The starting design was a 65-residue minibinder of four helices, set against the glucose transporter subunit IIA of an Erysipelotrichales phosphotransferase system (PTS).

Target sequence: MKLFSKTKKIELFAPVDGECIPLEQINDKVFSSKLMGDGVAFKFNGNTVYSPIEGIITMVFPTKHAYGIRTKTGAEILIHIGMDTANLNGLGFTSLVKEGDKVRVHDPLTQLDRSIFEKNNISLITPLVITNSQEISYEFLEVGNNVEAGKTIIGYIGK

Starting binder sequence: MSEEEKEVLSLYTDEEIEELFEIFDSFVKNGSLTDEEYDKALKLLKPPYDFATLFRAIVAYKKSQ

The two are predicted to dock like this:
């Protein structure tokens, strides 16, 4: 038995139905320069954002547009739903979780009313980043591909 | 607050912490930073800690107040 060769990697699942795109393609300097960590983004097609991983909700932004999740391995995940969505002050979001909640893969985090975002010409491009990516081993797999929430493995997160 | 979060904050003066708090409050509210806020954030970075680590530390500090 090779206990020392066993990699403690956790599967990271797509948080949305959509298309996975490089983080660098986001028209936002904070995410595209990886200032908030390495990751991927999604062109979001749907009305629900789901947890990509088992963990604890560490952050629900007051405007309900962003969610933080800490994994058992210590990775800190941030999901930022859309660009400029904070200015809606929560309009169009229905949060289904609160800070301290335990979540599993594919647990819903928030539901969106897309008509509000469409009326306001607000992009729903959604970065998913590891905010402590300098301390965590990770791999992203599905850039350029369509993904299904809770079903497509989009990466792995290690220790 | 974690040990890392405390360690990070110990590197900054109270004035610098207020500046970081304003930048991160703007980021939370707007989902982005202006070019000026971005440049200020870069000037406040102290290796080996990056912007994301400072963000987590400031958020934890705010919750502890």
């Amino acid at each position: 038995m090779k206990l020392f060769s066993k990699t403690k990697k956790i599967e990271l699942f797509a948080p949305v139905d959509g298309e996975c795109i490089p983080l660098e393609q986001i028209n936002d300097k904070v995410f595209s320069s990886k200032l908030m960590g390495d990751g991927v983004a999604f062109k979001f097609n749907g009305n629900t954002v789901y947890s990509p991983i088992e963990g604890i909700i560490t952050m629900v932004f007051p405007t309900k547009h962003a969610y933080g999740i800490r994994t058992k391995t210590g990775a800190e995940i941030l999901i930022h739903i859309g660009m400029d969505t904070a200015n809606l002050n929560g309009l169009g979001f229905t949060s289904l979780v609160k800070e301290g909640d335990k979540v599993r893969v594919h647990d819903p985090l928030t539901q969106l009313d897309r008509s509000i975002f469409e009326k306001n010409n607000i992009s729903l491009i959604t970065p998913l980043v590891i905010t402590n990516s300098q301390e965590i081993s990770y791999e992203f797999l599905e850039v350029g591909n369509n993904v299904e929430a809770g079903k497509t493995i989009i990466g792995y997160i290690g220790k | 607050m974690s040990e890392e979060e405390k360690e990070v904050l110990s590197l900054y003066t109270d004035e610098e912490i207020e500046e970081l708090f304003e930048i991160f409050d703007s980021f939370v509210k707007n989902g982005s930073l202006t070019d000026e806020e971005y440049d200020k954030a870069l000037k406040l970075l102290k290796p080996p800690y990056d912007f994301a680590t400072l963000f987590r530390a400031i958020v934890a500090y705010k919750k502890s107040q």

All structures and effects on binding here are computed predictions, and none was measured.

The binder's Phe27, Phe51 and Phe55 lay on a hydrophobic patch around the target's Met36. At the edges, binder Asp35 and Lys63 formed salt bridges with target Lys29 and Glu99 respectively, and binder Arg56 hydrogen-bonded to target Thr131. Every swap was made in the binder, and each round was compared with the working design, the best so far.

With Phe27Tyr and Ala52Lys, the binder was predicted to bind worse. Phe27, in helix 2, had rested on the target's Val30, Phe31 and Met36, and Ala52, in helix 4, on Met36 and Thr131. The variant had no reliable pose. A long, charged lysine may have fitted poorly in alanine's place, but the swaps were not tested separately.

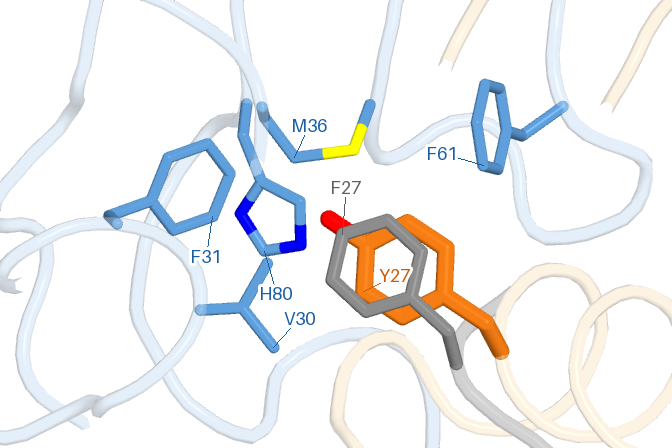
Phe27Tyr near target Val30, Phe31 and Met36, with the old side chain gray, the new one orange and target residues blue. These views use one predicted model apiece and draw its polar contacts as dashes; a bond that most other predictions lack is treated as absent in the text.

The Lys63Leu variant's predicted grip was looser than before. The helix 4 lysine had paired with the target's Glu99 and hydrogen-bonded to the Thr58 backbone. Leucine can do neither, but with no trustworthy pose, it was unclear whether those losses or leucine itself were responsible.

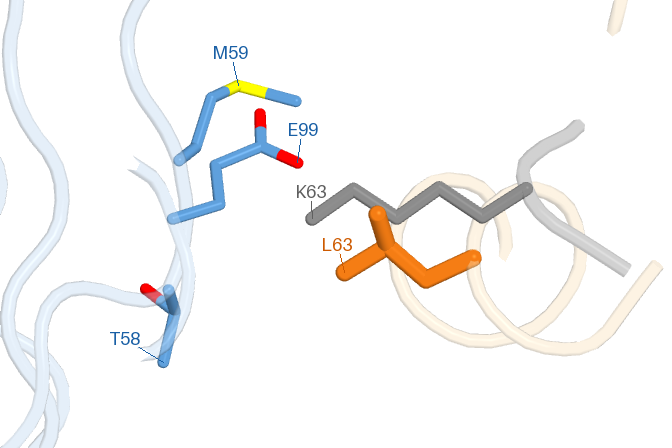
Lys63Leu near target Thr58, Met59 and Glu99.

Swapped into the working design, Glu4Gly and Asp35Asn left predicted binding about the same. Glycine removed a helix 1 charge near the target's like-charged Glu135. In helix 3, asparagine replaced the salt bridge to target Lys29 with a hydrogen bond. Either both changes mattered little or they offset each other.

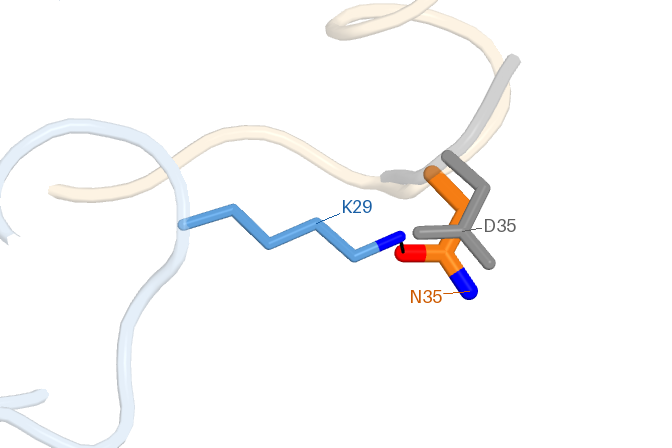
Asp35Asn beside target Lys29.

When Ser32Thr and Lys63Ala were introduced, the modelled complex was essentially no different. Loop residue 32 went from grazing the target's Asp28 to hydrogen-bonding with it, while Ala63 made no lasting contact. Lysine's bonds therefore looked dispensable, at least alongside Thr32.

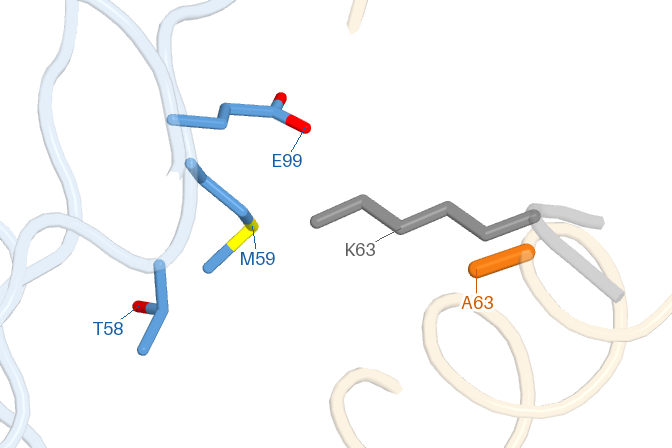
Lys63Ala near target Thr58, Met59 and Glu99.

Lys29Glu with Leu33Tyr was classed as affinity-reducing in the prediction. The binder's own Lys29, in helix 2, had only brushed target Ala86 and Asn87, and loop residue Leu33 had leaned on Val30. No dependable pose emerged to distinguish the charge reversal from the added bulk.

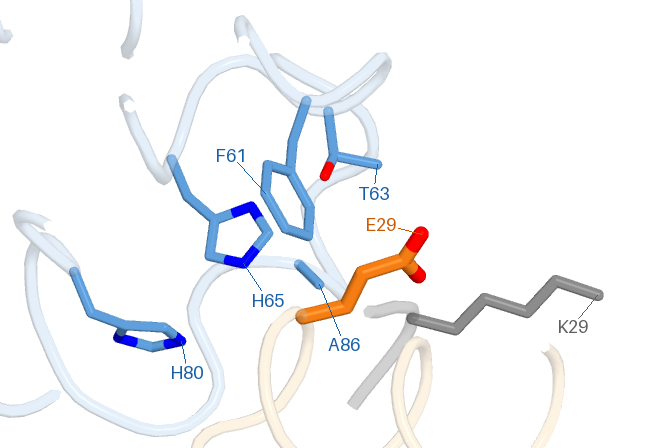
Binder Lys29Glu near target Phe61, Thr63, His65, His80 and Ala86.

Given Val28Met and Phe55Tyr, the binder was expected to bind about equally well. Met28, in helix 2, kept valine's contact with target Phe61 and reached Leu78, while its backbone hydrogen-bonded to His65 and His80. Residue 55 kept Met36 and Met59 but lost Phe61, and binder Arg56 lost a hydrogen bond to Thr131. Gains and losses may have cancelled, and the starting design stayed in place.

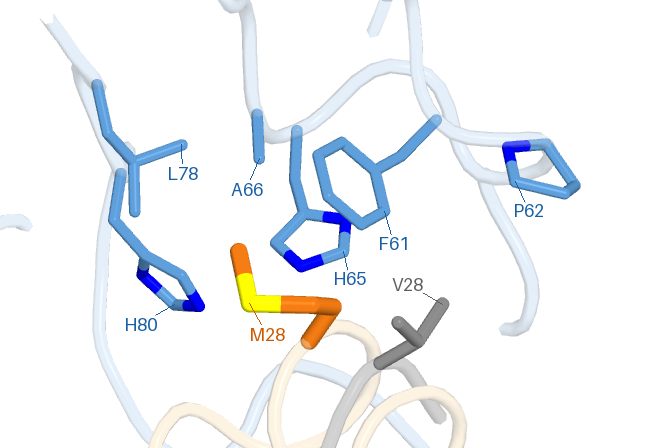
Val28Met near target Phe61, His65, Leu78 and His80.

The Tyr38Leu variant's computed grip was tighter than before, and it became the working design. Leucine kept this helix 3 position against the target's Lys29 and Leu35 but gave up tyrosine's hydrogen bond to Ser33. That bond was apparently unnecessary here, although the contacts did not explain the gain.

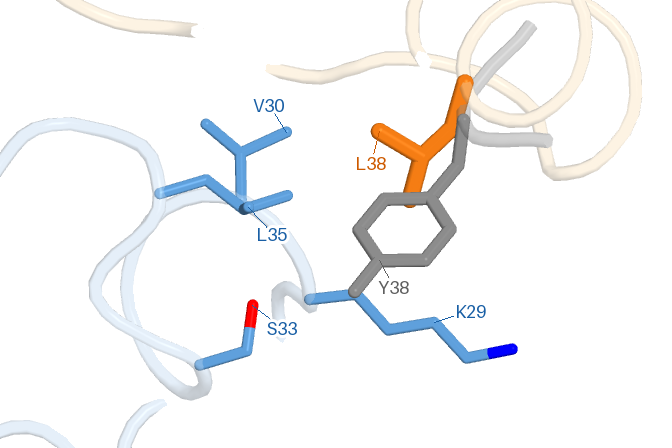
Tyr38Leu near target Lys29, Val30, Ser33 and Leu35.

Adding Pro47Lys and Tyr49Glu greatly boosted predicted binding, and both were carried forward. Loop position 47 had no stable target contact before or after. At the start of helix 4, Glu49 settled against the target's Gln134, where tyrosine had made no steady contact. Elsewhere, binder Glu4 met Glu135 and Leu38 left Leu35. These modest changes hardly explained so large a gain, which might have involved the loop's shape.

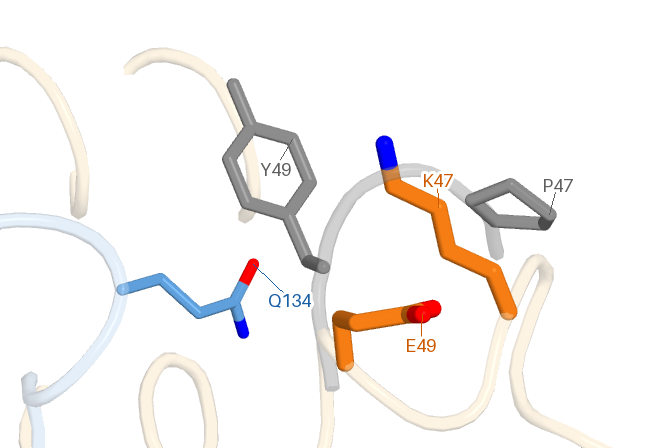
Tyr49Glu and Pro47Lys with target Gln134, the old binder overlaid on the new pose.

When Leu38Phe and Arg56Met went in, the predicted complex was weaker. Phe38 extended leucine's contact with target Lys29 to Val30 and Leu35. Arg56, in helix 4, had lain against Glu76, Thr131 and Asn132, hydrogen-bonding to Thr131 and its backbone, whereas methionine merely touched Met59 and Thr131. Losing that polar network was the likelier cause.

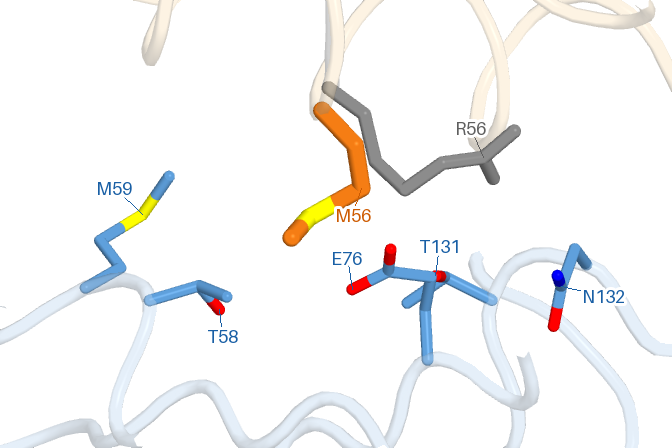
Arg56Met near target Met59, Glu76, Thr131 and Asn132.

Leu11Glu with Ile58Tyr came out as affinity-enhancing in the model, and both were kept. Neither position, in helices 1 and 4 respectively, held a target contact before or after, so the effect was presumably indirect. Binder Phe27 gained target Phe61, and Glu5 moved away from the like-charged Glu76. Binder Lys63 touched Thr58 but lost its salt bridge.

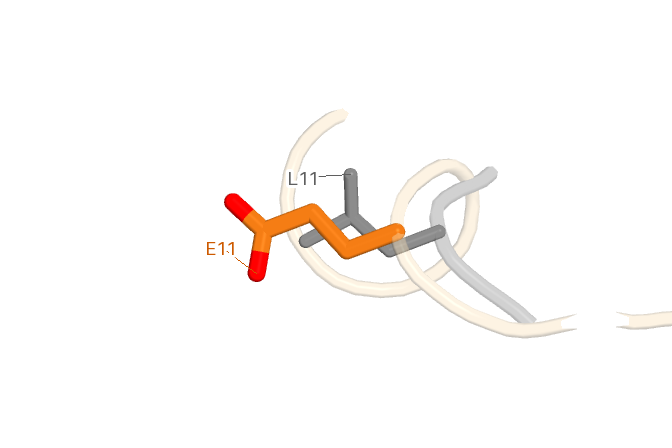
Leu11Glu, with no target residue close enough to draw.

With Leu38Tyr and Val59Tyr, the binder was predicted to bind better, giving a new working design. The restored Tyr38 covered the target's Lys29, Val30 and Leu35 and regained its bond to Ser33. In helix 4, Val59 had touched only Met59. Tyrosine also reached Phe61 and Glu99, and hydrogen-bonded to Glu99 and the Val60 backbone. A ring tipped with a hydroxyl plausibly suited this border between oily and polar surface, though Tyr59 was never tested alone.

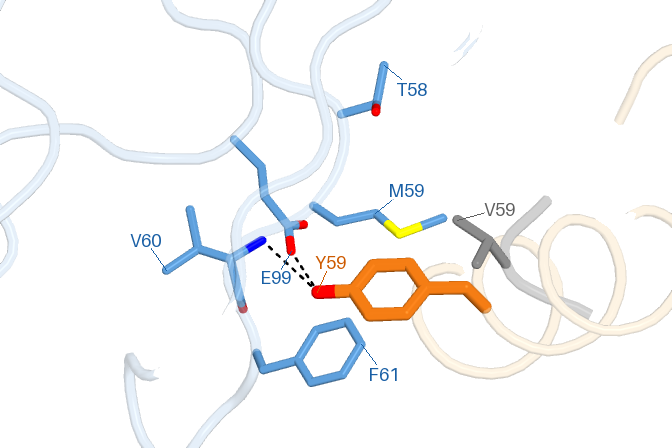
Val59Tyr near target Met59, Val60, Phe61 and Glu99.

The Phe27Gln variant's modelled grip was scarcely tighter or looser than before. Phenylalanine had packed against the target's Val30, Phe31, Met36 and Phe61. Glutamine only skimmed the first three and His80, and binder Gly31 lost its backbone bond to His80. The contacts did not explain this tolerance, but the ring was evidently not essential.

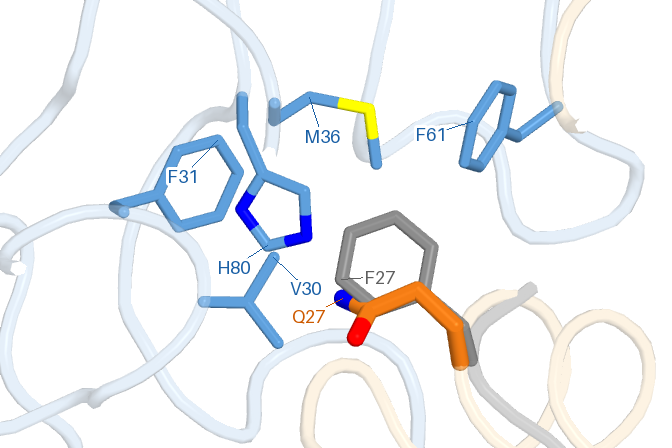
Phe27Gln near target Val30, Phe31, Met36, Phe61 and His80.

Swapped in together, Gly31Ala and Phe51Glu severely impaired predicted binding. Loop residue 31 traded its backbone bond to target His80 for packing against His80 and Met83. In helix 4, Phe51 had covered Leu35 and Met36, but glutamate kept only Met36, and the whole pose shifted. A charge on this hydrophobic patch was probably costly, although alanine's extra methyl may also have displaced the loop.

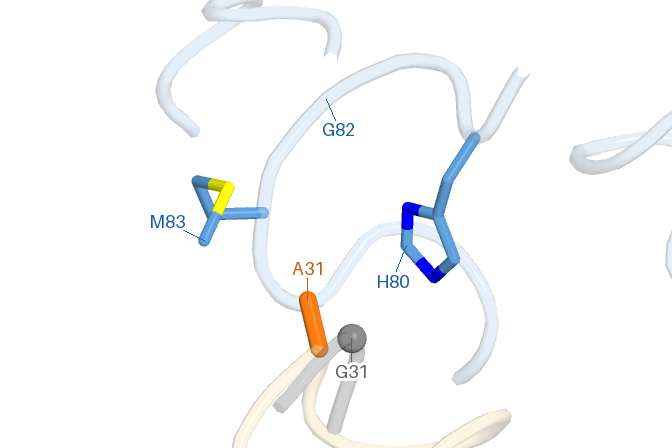
Gly31Ala near target His80, Gly82 and Met83, the old binder overlaid on the new pose.

When Leu33Pro and Phe51Tyr were introduced, the computed complex was about as tight as before. Proline kept leucine's contact with target Val30, and Tyr51 retained Leu35 and Met36 while adding Val30. Binder Gly31 again lost its bond to His80. Keeping a ring at 51 seemingly preserved the packing that mattered.

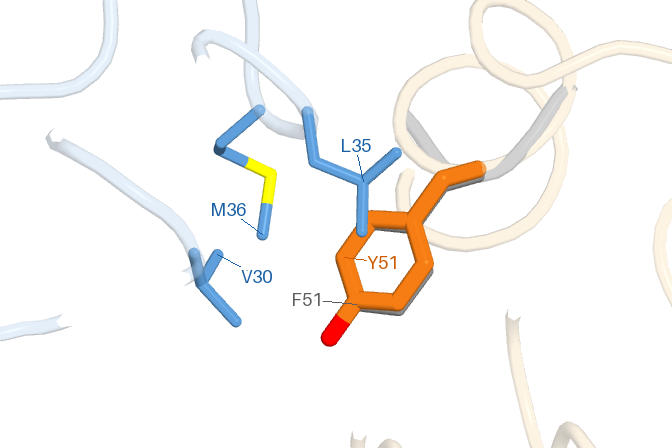
Phe51Tyr near target Val30, Leu35 and Met36.

Leu42Gly with Arg56Gln was predicted to be affinity-reducing. Glycine gave up the helix 3 leucine's contact with target Leu35, and also tends to destabilize helices. Gln56 still touched Glu76 and hydrogen-bonded to Thr131, but lost Asn132 and the backbone bond. Both replacements of Arg56 had thus accompanied weaker predictions, though neither was isolated.

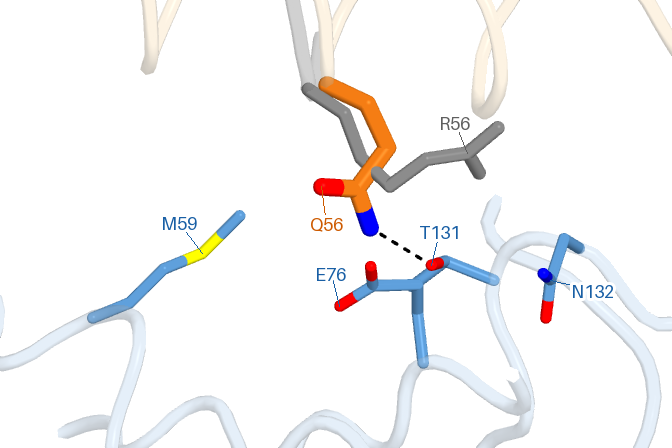
Arg56Gln near target Met59, Glu76, Thr131 and Asn132.

With Glu4Gln, the binder was expected to bind about equally well, so the working design stood. Glutamine stayed against the target's Glu135 and replaced a like-charge approach with a hydrogen bond. This peripheral contact apparently counted for little.

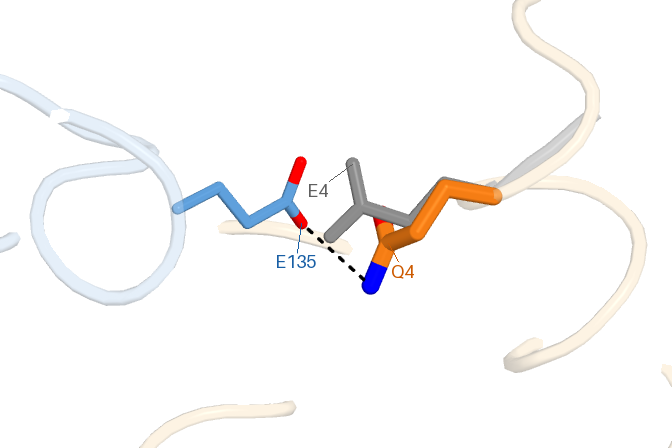
Glu4Gln beside target Glu135.

The best design came from round 11 and carried Leu11Glu, Pro47Lys, Tyr49Glu, Ile58Tyr and Val59Tyr, with residue 38 back at tyrosine. It had a confidently modelled interface and was predicted to bind far better than the start.

Final binder sequence: MSEEEKEVLSEYTDEEIEELFEIFDSFVKNGSLTDEEYDKALKLLKKPEDFATLFRAYYAYKKSQ

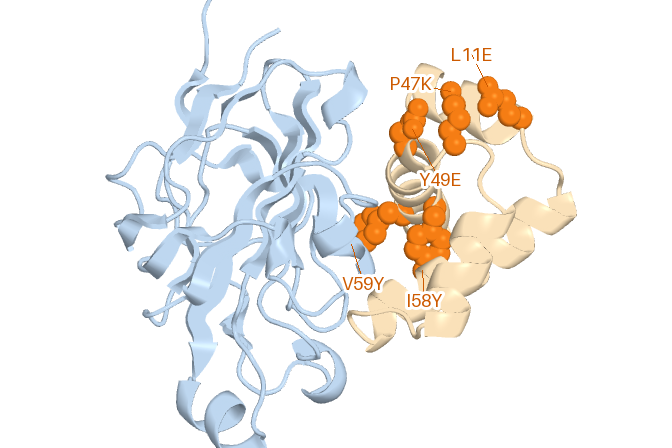
The final complex, with the target pale blue, the binder pale orange and side chains differing from the start as orange spheres.

Overall, the predictions favored hydrophobic cover for the target's Leu35, Met36, Met59 and Phe61, with aromatic rings at binder positions 51 and 55, leucine at 42 and a small alanine at 52. Around that patch they favored Arg56 against target Thr131, Tyr59 reaching toward Glu99, and leucine or tyrosine at 38. The pairs Lys47 with Glu49 and Glu11 with Tyr58 also helped despite little direct contact, while positions 4, 27 and 35 tolerated some change.

The predictions argued against leucine at 63 and, less certainly because these swaps came in pairs, against charge at 51 or 52, replacing Arg56, glycine at 42, alanine at 31, and Glu29 together with Tyr33. Extra hydrogen bonds at the rim did not reliably improve predicted binding.